Biochemist: A lone tryptophan sits at one end of a largely helical site on TraJ, a conjugal transfer protein from Alphaproteobacteria. I want to understand what a 78-residue minibinder needs there.

The target sequence is MKASNVDRKRPIKVYVNDEDRARIEAAAEATRLTLSDFMRSVALNVRIKSAYDLEAVRALAKVNGDLGRLGGLLKMWLADSPGVGAREGDVQQLLEEIRTTAAEVREGMQRV

The starting binder is SSAEFRRLFKKLFRRTASRLKKIVRHRKRAGDSDGVADLEETIDSSLAAAEAVDKMPIDLLAKIFESILGTFDDIISV

Computed backbone of the complex, before any changes:
């Protein structure tokens, strides 16, 4: 997403030599930002992801989306029971495993 | 330590995948295919996410972790 509320009639000009231009362009490309977005982000001290992290980010974003859909499915199954017995037991075990492990991760995060 | 955080985060995804595999096996044995494809996709993405944990800087991983934990909280709030 591009930044909204950008005043395109009043740009900030930056004069650079050829070496600096090449380095700035390469850095913007590595972060998958436009040159304008990159320059604004750096100047405002906004953290920027490198391009090599994008595959990992996509994997984590995908699992997050899949888990969201799974959550909806699990809630539907629990509300619709009765008694496809092993189904309910398996779901409850999954929920308890998630709850326990997530608590461990939160506690470990406090030590980071 | 960041190594401990990464290990626990990978553990979360691997345990989720393992438990989902059990659910898939039980549903297949019962002849019930409802939701199996979604479960199998989530198993695959959970395992891929576990591999991705080591490839990210720790501060970025921490921010993504909060989003994923929010999703897990939504799941367990049933």
């Amino acid at each position: 997403m591009k930044a909204s509320n950008v005043d395109r009639k009043r740009p900030i000009k930056v004069y650079v030599n050829d070496e600096d231009r090449a380095r700035i362009e390469a850095a913007a490309e590595a972060t998958r930002l436009t040159l304008s977005d990159f320059m604004r982000s750096v100047a405002l001290n906004v953290r920027i992801k490198s391009a090599y992290d994008l595959e990992a980010v996509r994997a984590l974003a995908k699992v997050n989306g899949d888990l969201g859909r799974l959550g909806g499915l699990l809630k539907m199954w629990l509300a619709d029971s009765p008694g496809v017995g092993a189904r309910e037991g398996d779901v409850q075990q999954l929920l308890e495993e998630i709850r326990t492990t997530a608590a461990e991760v939160r506690e470990g995060m406090q030590r980071v | 330590s960041s190594a401990e955080f990464r290990r626990l985060f990978k553990k979360l995804f691997r345990r989720t995948a393992s438990r989902l595999k059990k659910i898939v096996r039980h549903r297949k044995r019962a002849g019930d295919s409802d939701g199996v494809a979604d479960l199998e996709e989530t198993i695959d993405s959970s395992l891929a996410a576990a591999e991705a944990v080591d490839k990210m800087p720790i501060d970025l991983l921490a921010k993504i972790f909060e989003s994923i934990l929010g999703t897990f909280d939504d799941i367990i709030s049933v």

Structural biologist: The structures are computed, and every effect I describe rests on a prediction of interface quality, not on a measurement. All mutations are in the three-helix binder, and each mutant is compared with the parent, the best design up to that point.

Biochemist: Would Lys55Glu bind the target more weakly than the parent, or more strongly?

Structural biologist: Probably neither; the predictions are roughly equal. Lys55, in helix 2, rests against target Ala56, while glutamate only grazes target Tyr52, Asp53 and Ala56. Reversing the charge seems to matter little here, and the parent stays.

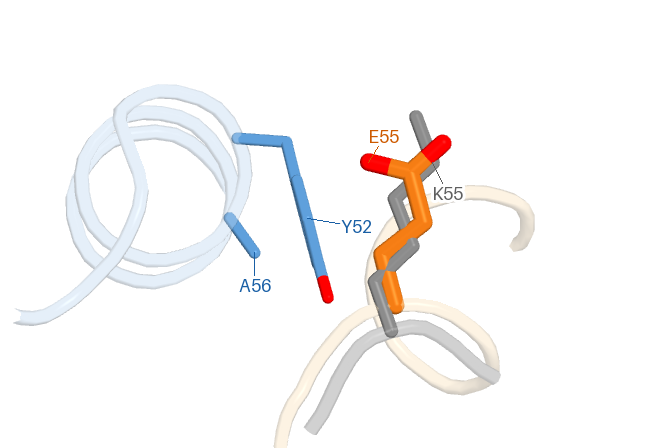
Lys55Glu beside target Tyr52 and Ala56, with the old side chain gray, the new one orange and target residues blue. Only one of the repeated predictions is pictured each time, with dashes for its possible hydrogen bonds; only those that persist from model to model count as bonds in the text.

Biochemist: Should Thr42Lys be considered a downgrade?

Structural biologist: Yes, a predicted downgrade. Thr42 in helix 2 lies against target Asp66. Lysine keeps that contact and reaches target Leu70 and Arg69, whose positive charge may repel it. Binder Ile23 and Arg27 gain contacts with target Trp77 and Gly85, but others go, including binder His26's hydrogen bond to target Asp90.

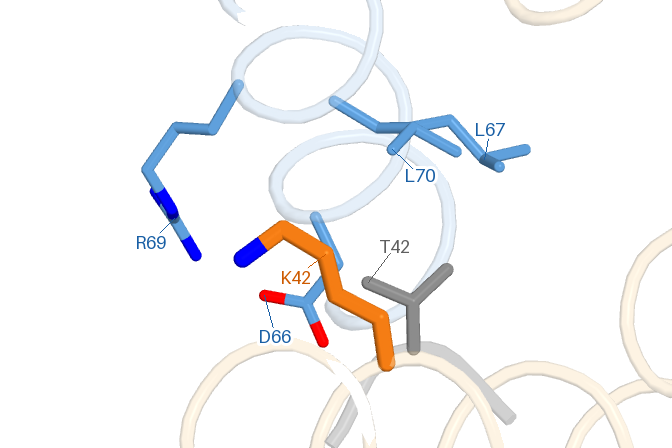
Thr42Lys with target Asp66, Leu67, Arg69 and Leu70.

Biochemist: I only have budget for mutants that improve binding. Does Ser1Trp qualify?

Structural biologist: It doesn't; predicted binding goes down. The N-terminal serine hardly reaches target Val112, whereas tryptophan lies against both Met109 and Val112. Binder Leu20 loses target Leu94, but the contacts offer no clear explanation for the decline.

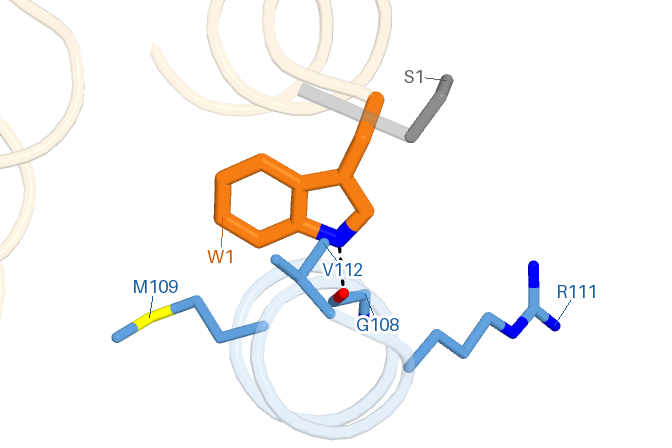
Ser1Trp with target Gly108, Met109, Arg111 and Val112.

Biochemist: Would Phe13Val bind more weakly or more strongly?

Structural biologist: Far more weakly, by prediction. Phe13 extends from helix 1 onto target Leu60 and Val63. Valine is plausibly too short to cover that hydrophobic patch, though the mutant cannot be placed reliably, so its contacts are uncertain.

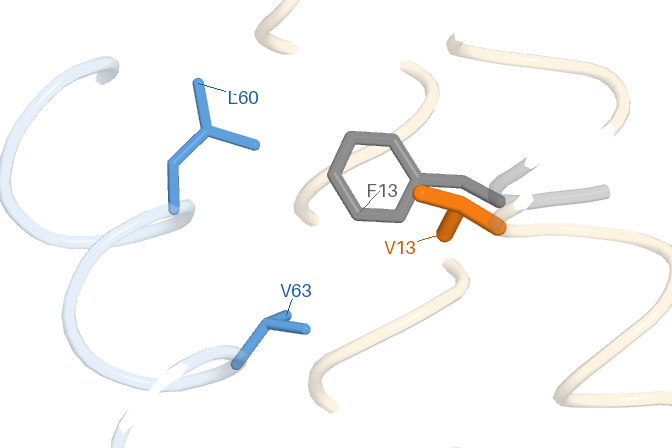
Phe13Val with target Leu60 and Val63.

Biochemist: Is Glu66Ser/Ile76Glu a step down from the parent?

Structural biologist: Yes, a computed step down. Both sit in helix 3. Glu66 only skims target Met109, and serine finds no lasting partner. Ile76 nestles against target Leu95, Ile98 and Arg99, while glutamate retains only Arg99, adding a hydrogen bond to its backbone. I suspect the lost hydrophobic packing, but the two mutations aren't separated.

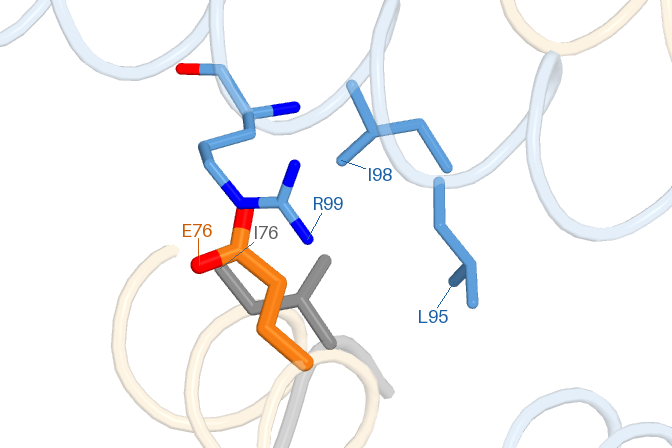
Ile76Glu with target Leu95, Ile98 and Arg99.

Biochemist: Does Lys11Thr earn a place in my budget?

Structural biologist: It doesn't; modelled binding is flat. Lys11 in helix 1 forms a salt bridge with target Glu104, and threonine merely brushes target Thr101. That bridge appears dispensable, perhaps because water competes well for both charges.

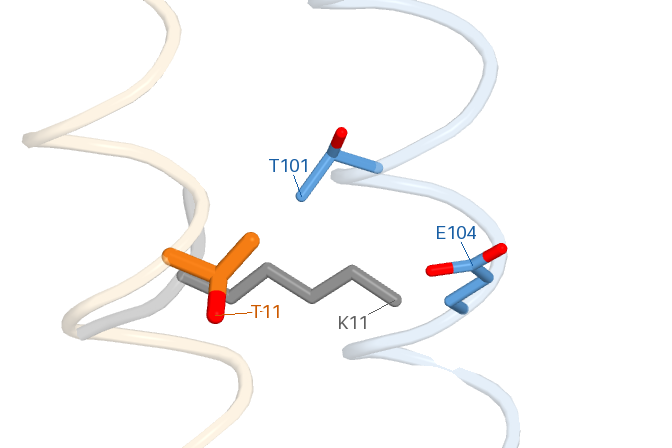
Lys11Thr with target Thr101 and Glu104.

Biochemist: Is Leu20Lys expected to be weaker or stronger?

Structural biologist: Weaker, most likely, so the starting design remains the parent. Leu20 in helix 1 sits against target Leu70 and Leu94. Burying a charge among leucines should be costly, but that is an inference, since this mutant's modelled arrangement is unreliable.

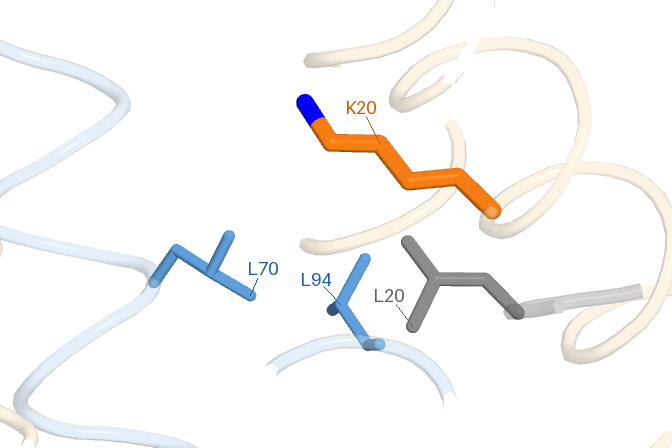
Leu20Lys with target Leu70 and Leu94.

Biochemist: Should I count Met56Thr/Ser67Val as a downgrade?

Structural biologist: No, a predicted upgrade, and it becomes the parent. Met56, in the loop before helix 3, touches target Ala56, Val57 and Leu60; threonine keeps only Leu60. In helix 3, Ser67 hydrogen-bonds to target Asn64, which valine scarcely reaches. These reduced contacts don't explain the gain, and neither mutation can take the credit alone.

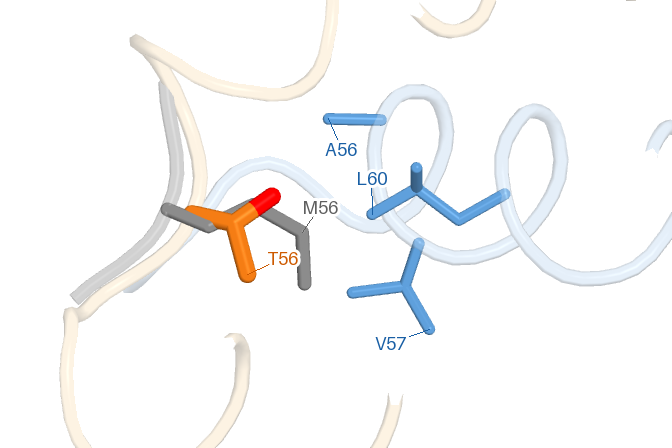
Met56Thr with target Ala56, Val57 and Leu60.

Biochemist: Does Phe9Ser qualify as an improvement worth paying for?

Structural biologist: It qualifies; predicted binding rises sharply, and the mutation is carried forward. Either side chain at this helix 1 position only grazes target Val105. Elsewhere, binder Leu39 gains target Leu73, and binder Leu69 gains Val105. Removing a bulky ring may let the helices settle more snugly against the target.

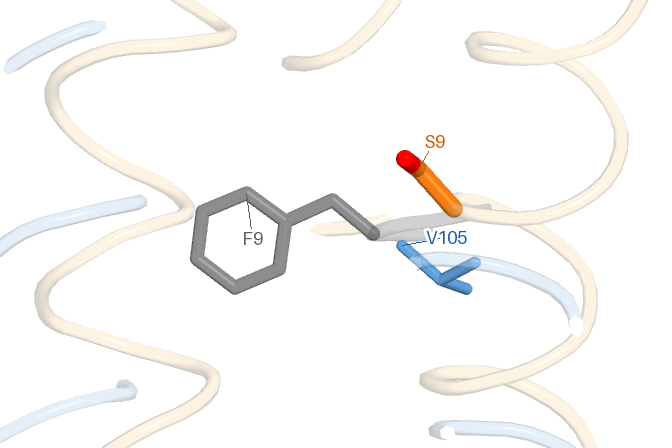
Phe9Ser with target Val105.

Biochemist: Would Phe5Tyr/Glu41Ser be weaker than this parent, or stronger?

Structural biologist: Weaker, the prediction says. Phe5 in helix 1 covers target Val105, Gly108, Met109 and Val112. Tyrosine loses Gly108, and binder Leu12 loses target Ala102. In helix 2, Glu41 forms a salt bridge with target Lys62 but lies near the like-charged Asp66; serine hydrogen-bonds to both. The cost could come from a hydroxyl on a nonpolar patch, the missing bridge, or both.

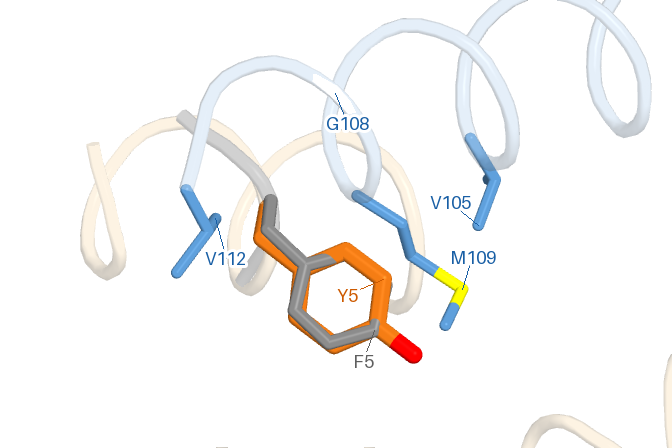
Phe5Tyr with target Val105, Gly108, Met109 and Val112.

Biochemist: Would you call Ile23Lys a downgrade?

Structural biologist: Yes, a large one in the predictions. Ile23 in helix 1 leans on target Asp90 and Leu94, and lysine leaves both for target Trp77. Binder Arg15 also loses its salt bridge to target Glu97, while gaining a hydrogen bond to Thr101. A branched hydrophobic side chain probably seats this helix better.

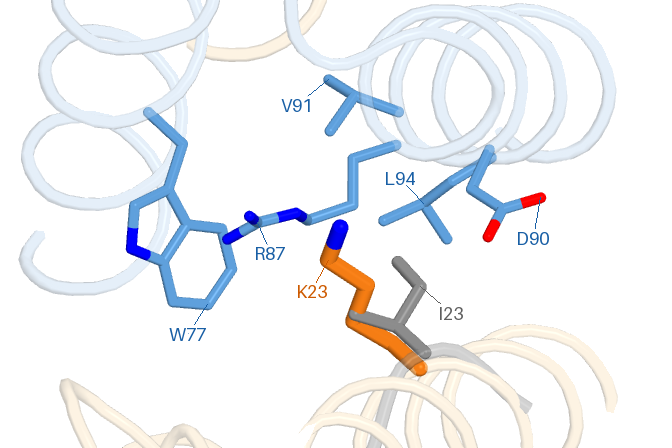
Ile23Lys with target Trp77, Arg87, Asp90, Val91 and Leu94.

Biochemist: Can I justify spending on Glu41Asp?

Structural biologist: No; expected binding is about level, and the parent stays. The shorter aspartate gives up the salt bridge to target Lys62 and has only slight contact with target Asp66. Losing an attraction while easing a repulsion may roughly cancel out.

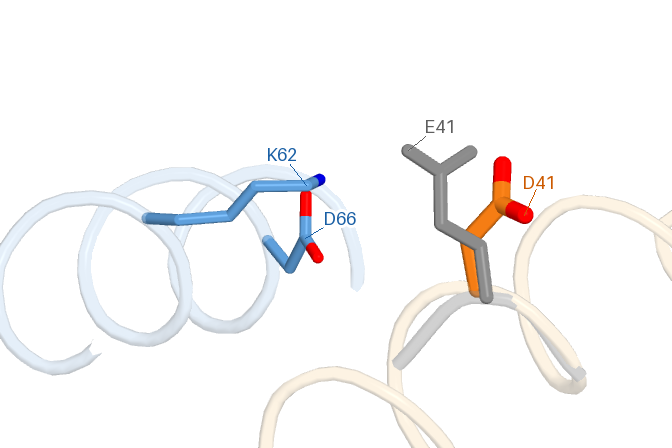
Glu41Asp with target Lys62 and Asp66.

Biochemist: Would Leu69Tyr weaken binding or strengthen it?

Structural biologist: It is predicted to weaken it greatly. From helix 3, Leu69 fits among target Ala102, Val105, Arg106 and Met109, with a backbone hydrogen bond to Arg106. Tyrosine holds only Val105, and binder Lys11 and Leu12 lose packing against target Thr101 and Ala102. Despite contacts gained elsewhere, the rigid, polar-tipped ring seems a poor fit for this space.

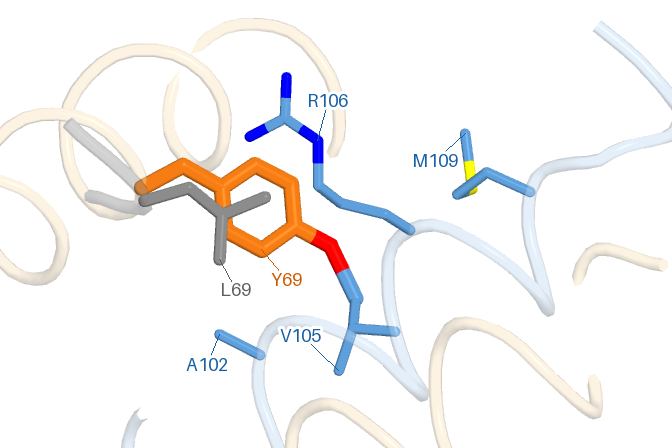
Leu69Tyr with target Ala102, Val105, Arg106 and Met109.

Biochemist: Should Arg27Lys be considered a step backward?

Structural biologist: No, a computed step forward, and it joins the parent. Both side chains, late in helix 1, lie against target Trp77 and hydrogen-bond to the backbone of target Gly85. Charge and contacts are preserved, so they don't reveal why lysine is preferred.

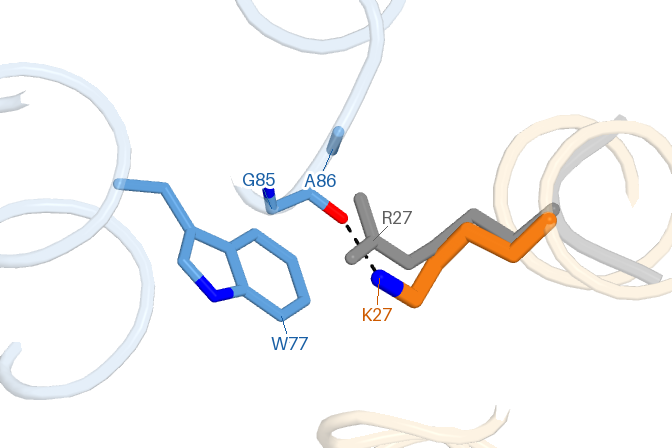
Arg27Lys with target Trp77, Gly85 and Ala86.

Biochemist: Does Phe13Trp/Ile64Leu make the cut for my budget?

Structural biologist: It doesn't; modelled binding falls. Tryptophan keeps target Val63 but trades target Leu60 for Leu67. In helix 3, leucine meets target Val57 and Leu60 just as Ile64 does. Binder Ala62 gains target Met109, but binder Leu12 loses target Ala102, and binder Leu69 loses its backbone hydrogen bond. The larger ring may shift the interface, although Ile64Leu could contribute.

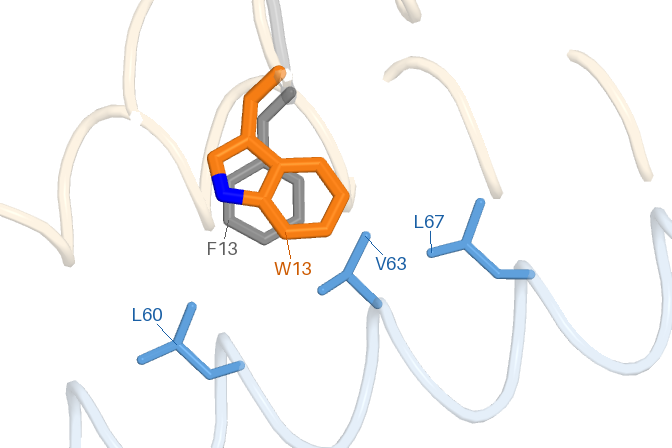
Phe13Trp with target Leu60, Val63 and Leu67.

Biochemist: Would Lys22Gln/Leu60Ile bind more weakly or more strongly?

Structural biologist: Probably neither; it is predicted to be about equal and isn't kept. Lys22 in helix 1 hydrogen-bonds to target Gln93, and glutamine bonds to both Gln93 and Asp90. The binder's Leu60, in helix 3, touches target Val57, whereas isoleucine makes no consistent contact. The changes may offset each other, or both may be minor.

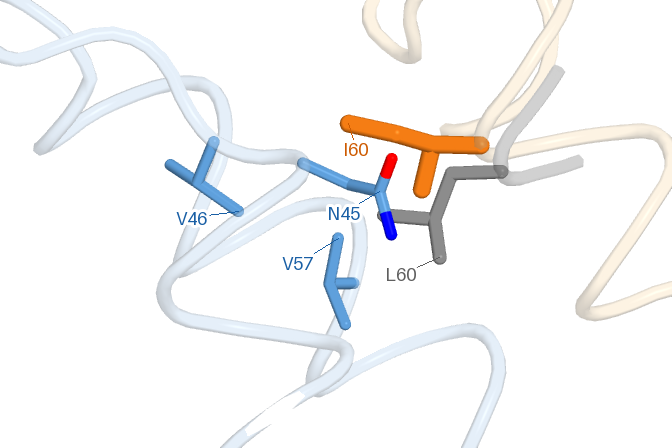
Binder Leu60Ile with target Asn45, Val46 and Val57.

Biochemist: Which design comes out best overall?

Structural biologist: The one carrying Phe9Ser/Arg27Lys/Met56Thr/Ser67Val. It ranks far above the start in the predictions, and its interface is modelled with confidence.

Its sequence is SSAEFRRLSKKLFRRTASRLKKIVRHKKRAGDSDGVADLEETIDSSLAAAEAVDKTPIDLLAKIFEVILGTFDDIISV

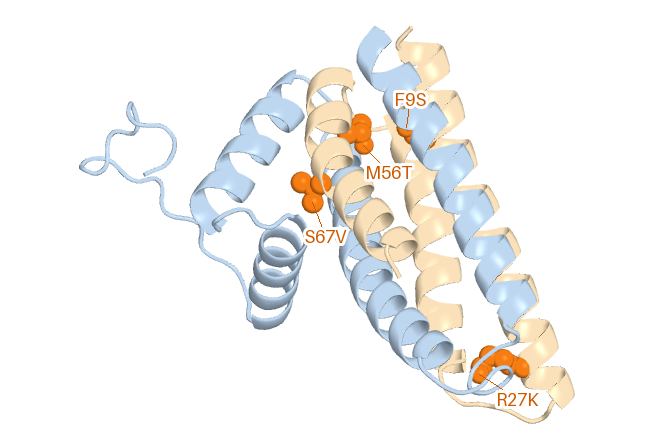
The whole final complex, with the target pale blue, the binder pale orange and side chains that differ from the start as orange spheres.

Biochemist: So what does this target want from a binder?

Structural biologist: The predictions favor hydrophobic side chains of well-matched size: binder Phe13 on target Leu60 and Val63, binder Leu20 and Ile23 around target Leu94, and binder Leu69 among target Ala102, Val105, Arg106 and Met109. Binder Phe5 and Ile76 probably belong with them, though that evidence comes from paired mutations.

Around that core, they favor a small serine at binder position 9, lysine at 27 beside target Trp77, and threonine at 56 together with valine at 67. Binder positions 11, 41 and 55 each tolerate the single mutation examined, suggesting that their charge pairings or light contacts count for less.

They argue against lysine at binder positions 20, 23 and 42, valine at 13, tyrosine at 69 and tryptophan at 1. Extra contact alone is a poor guide here, since a larger side chain can touch more of the target and still lower predicted binding.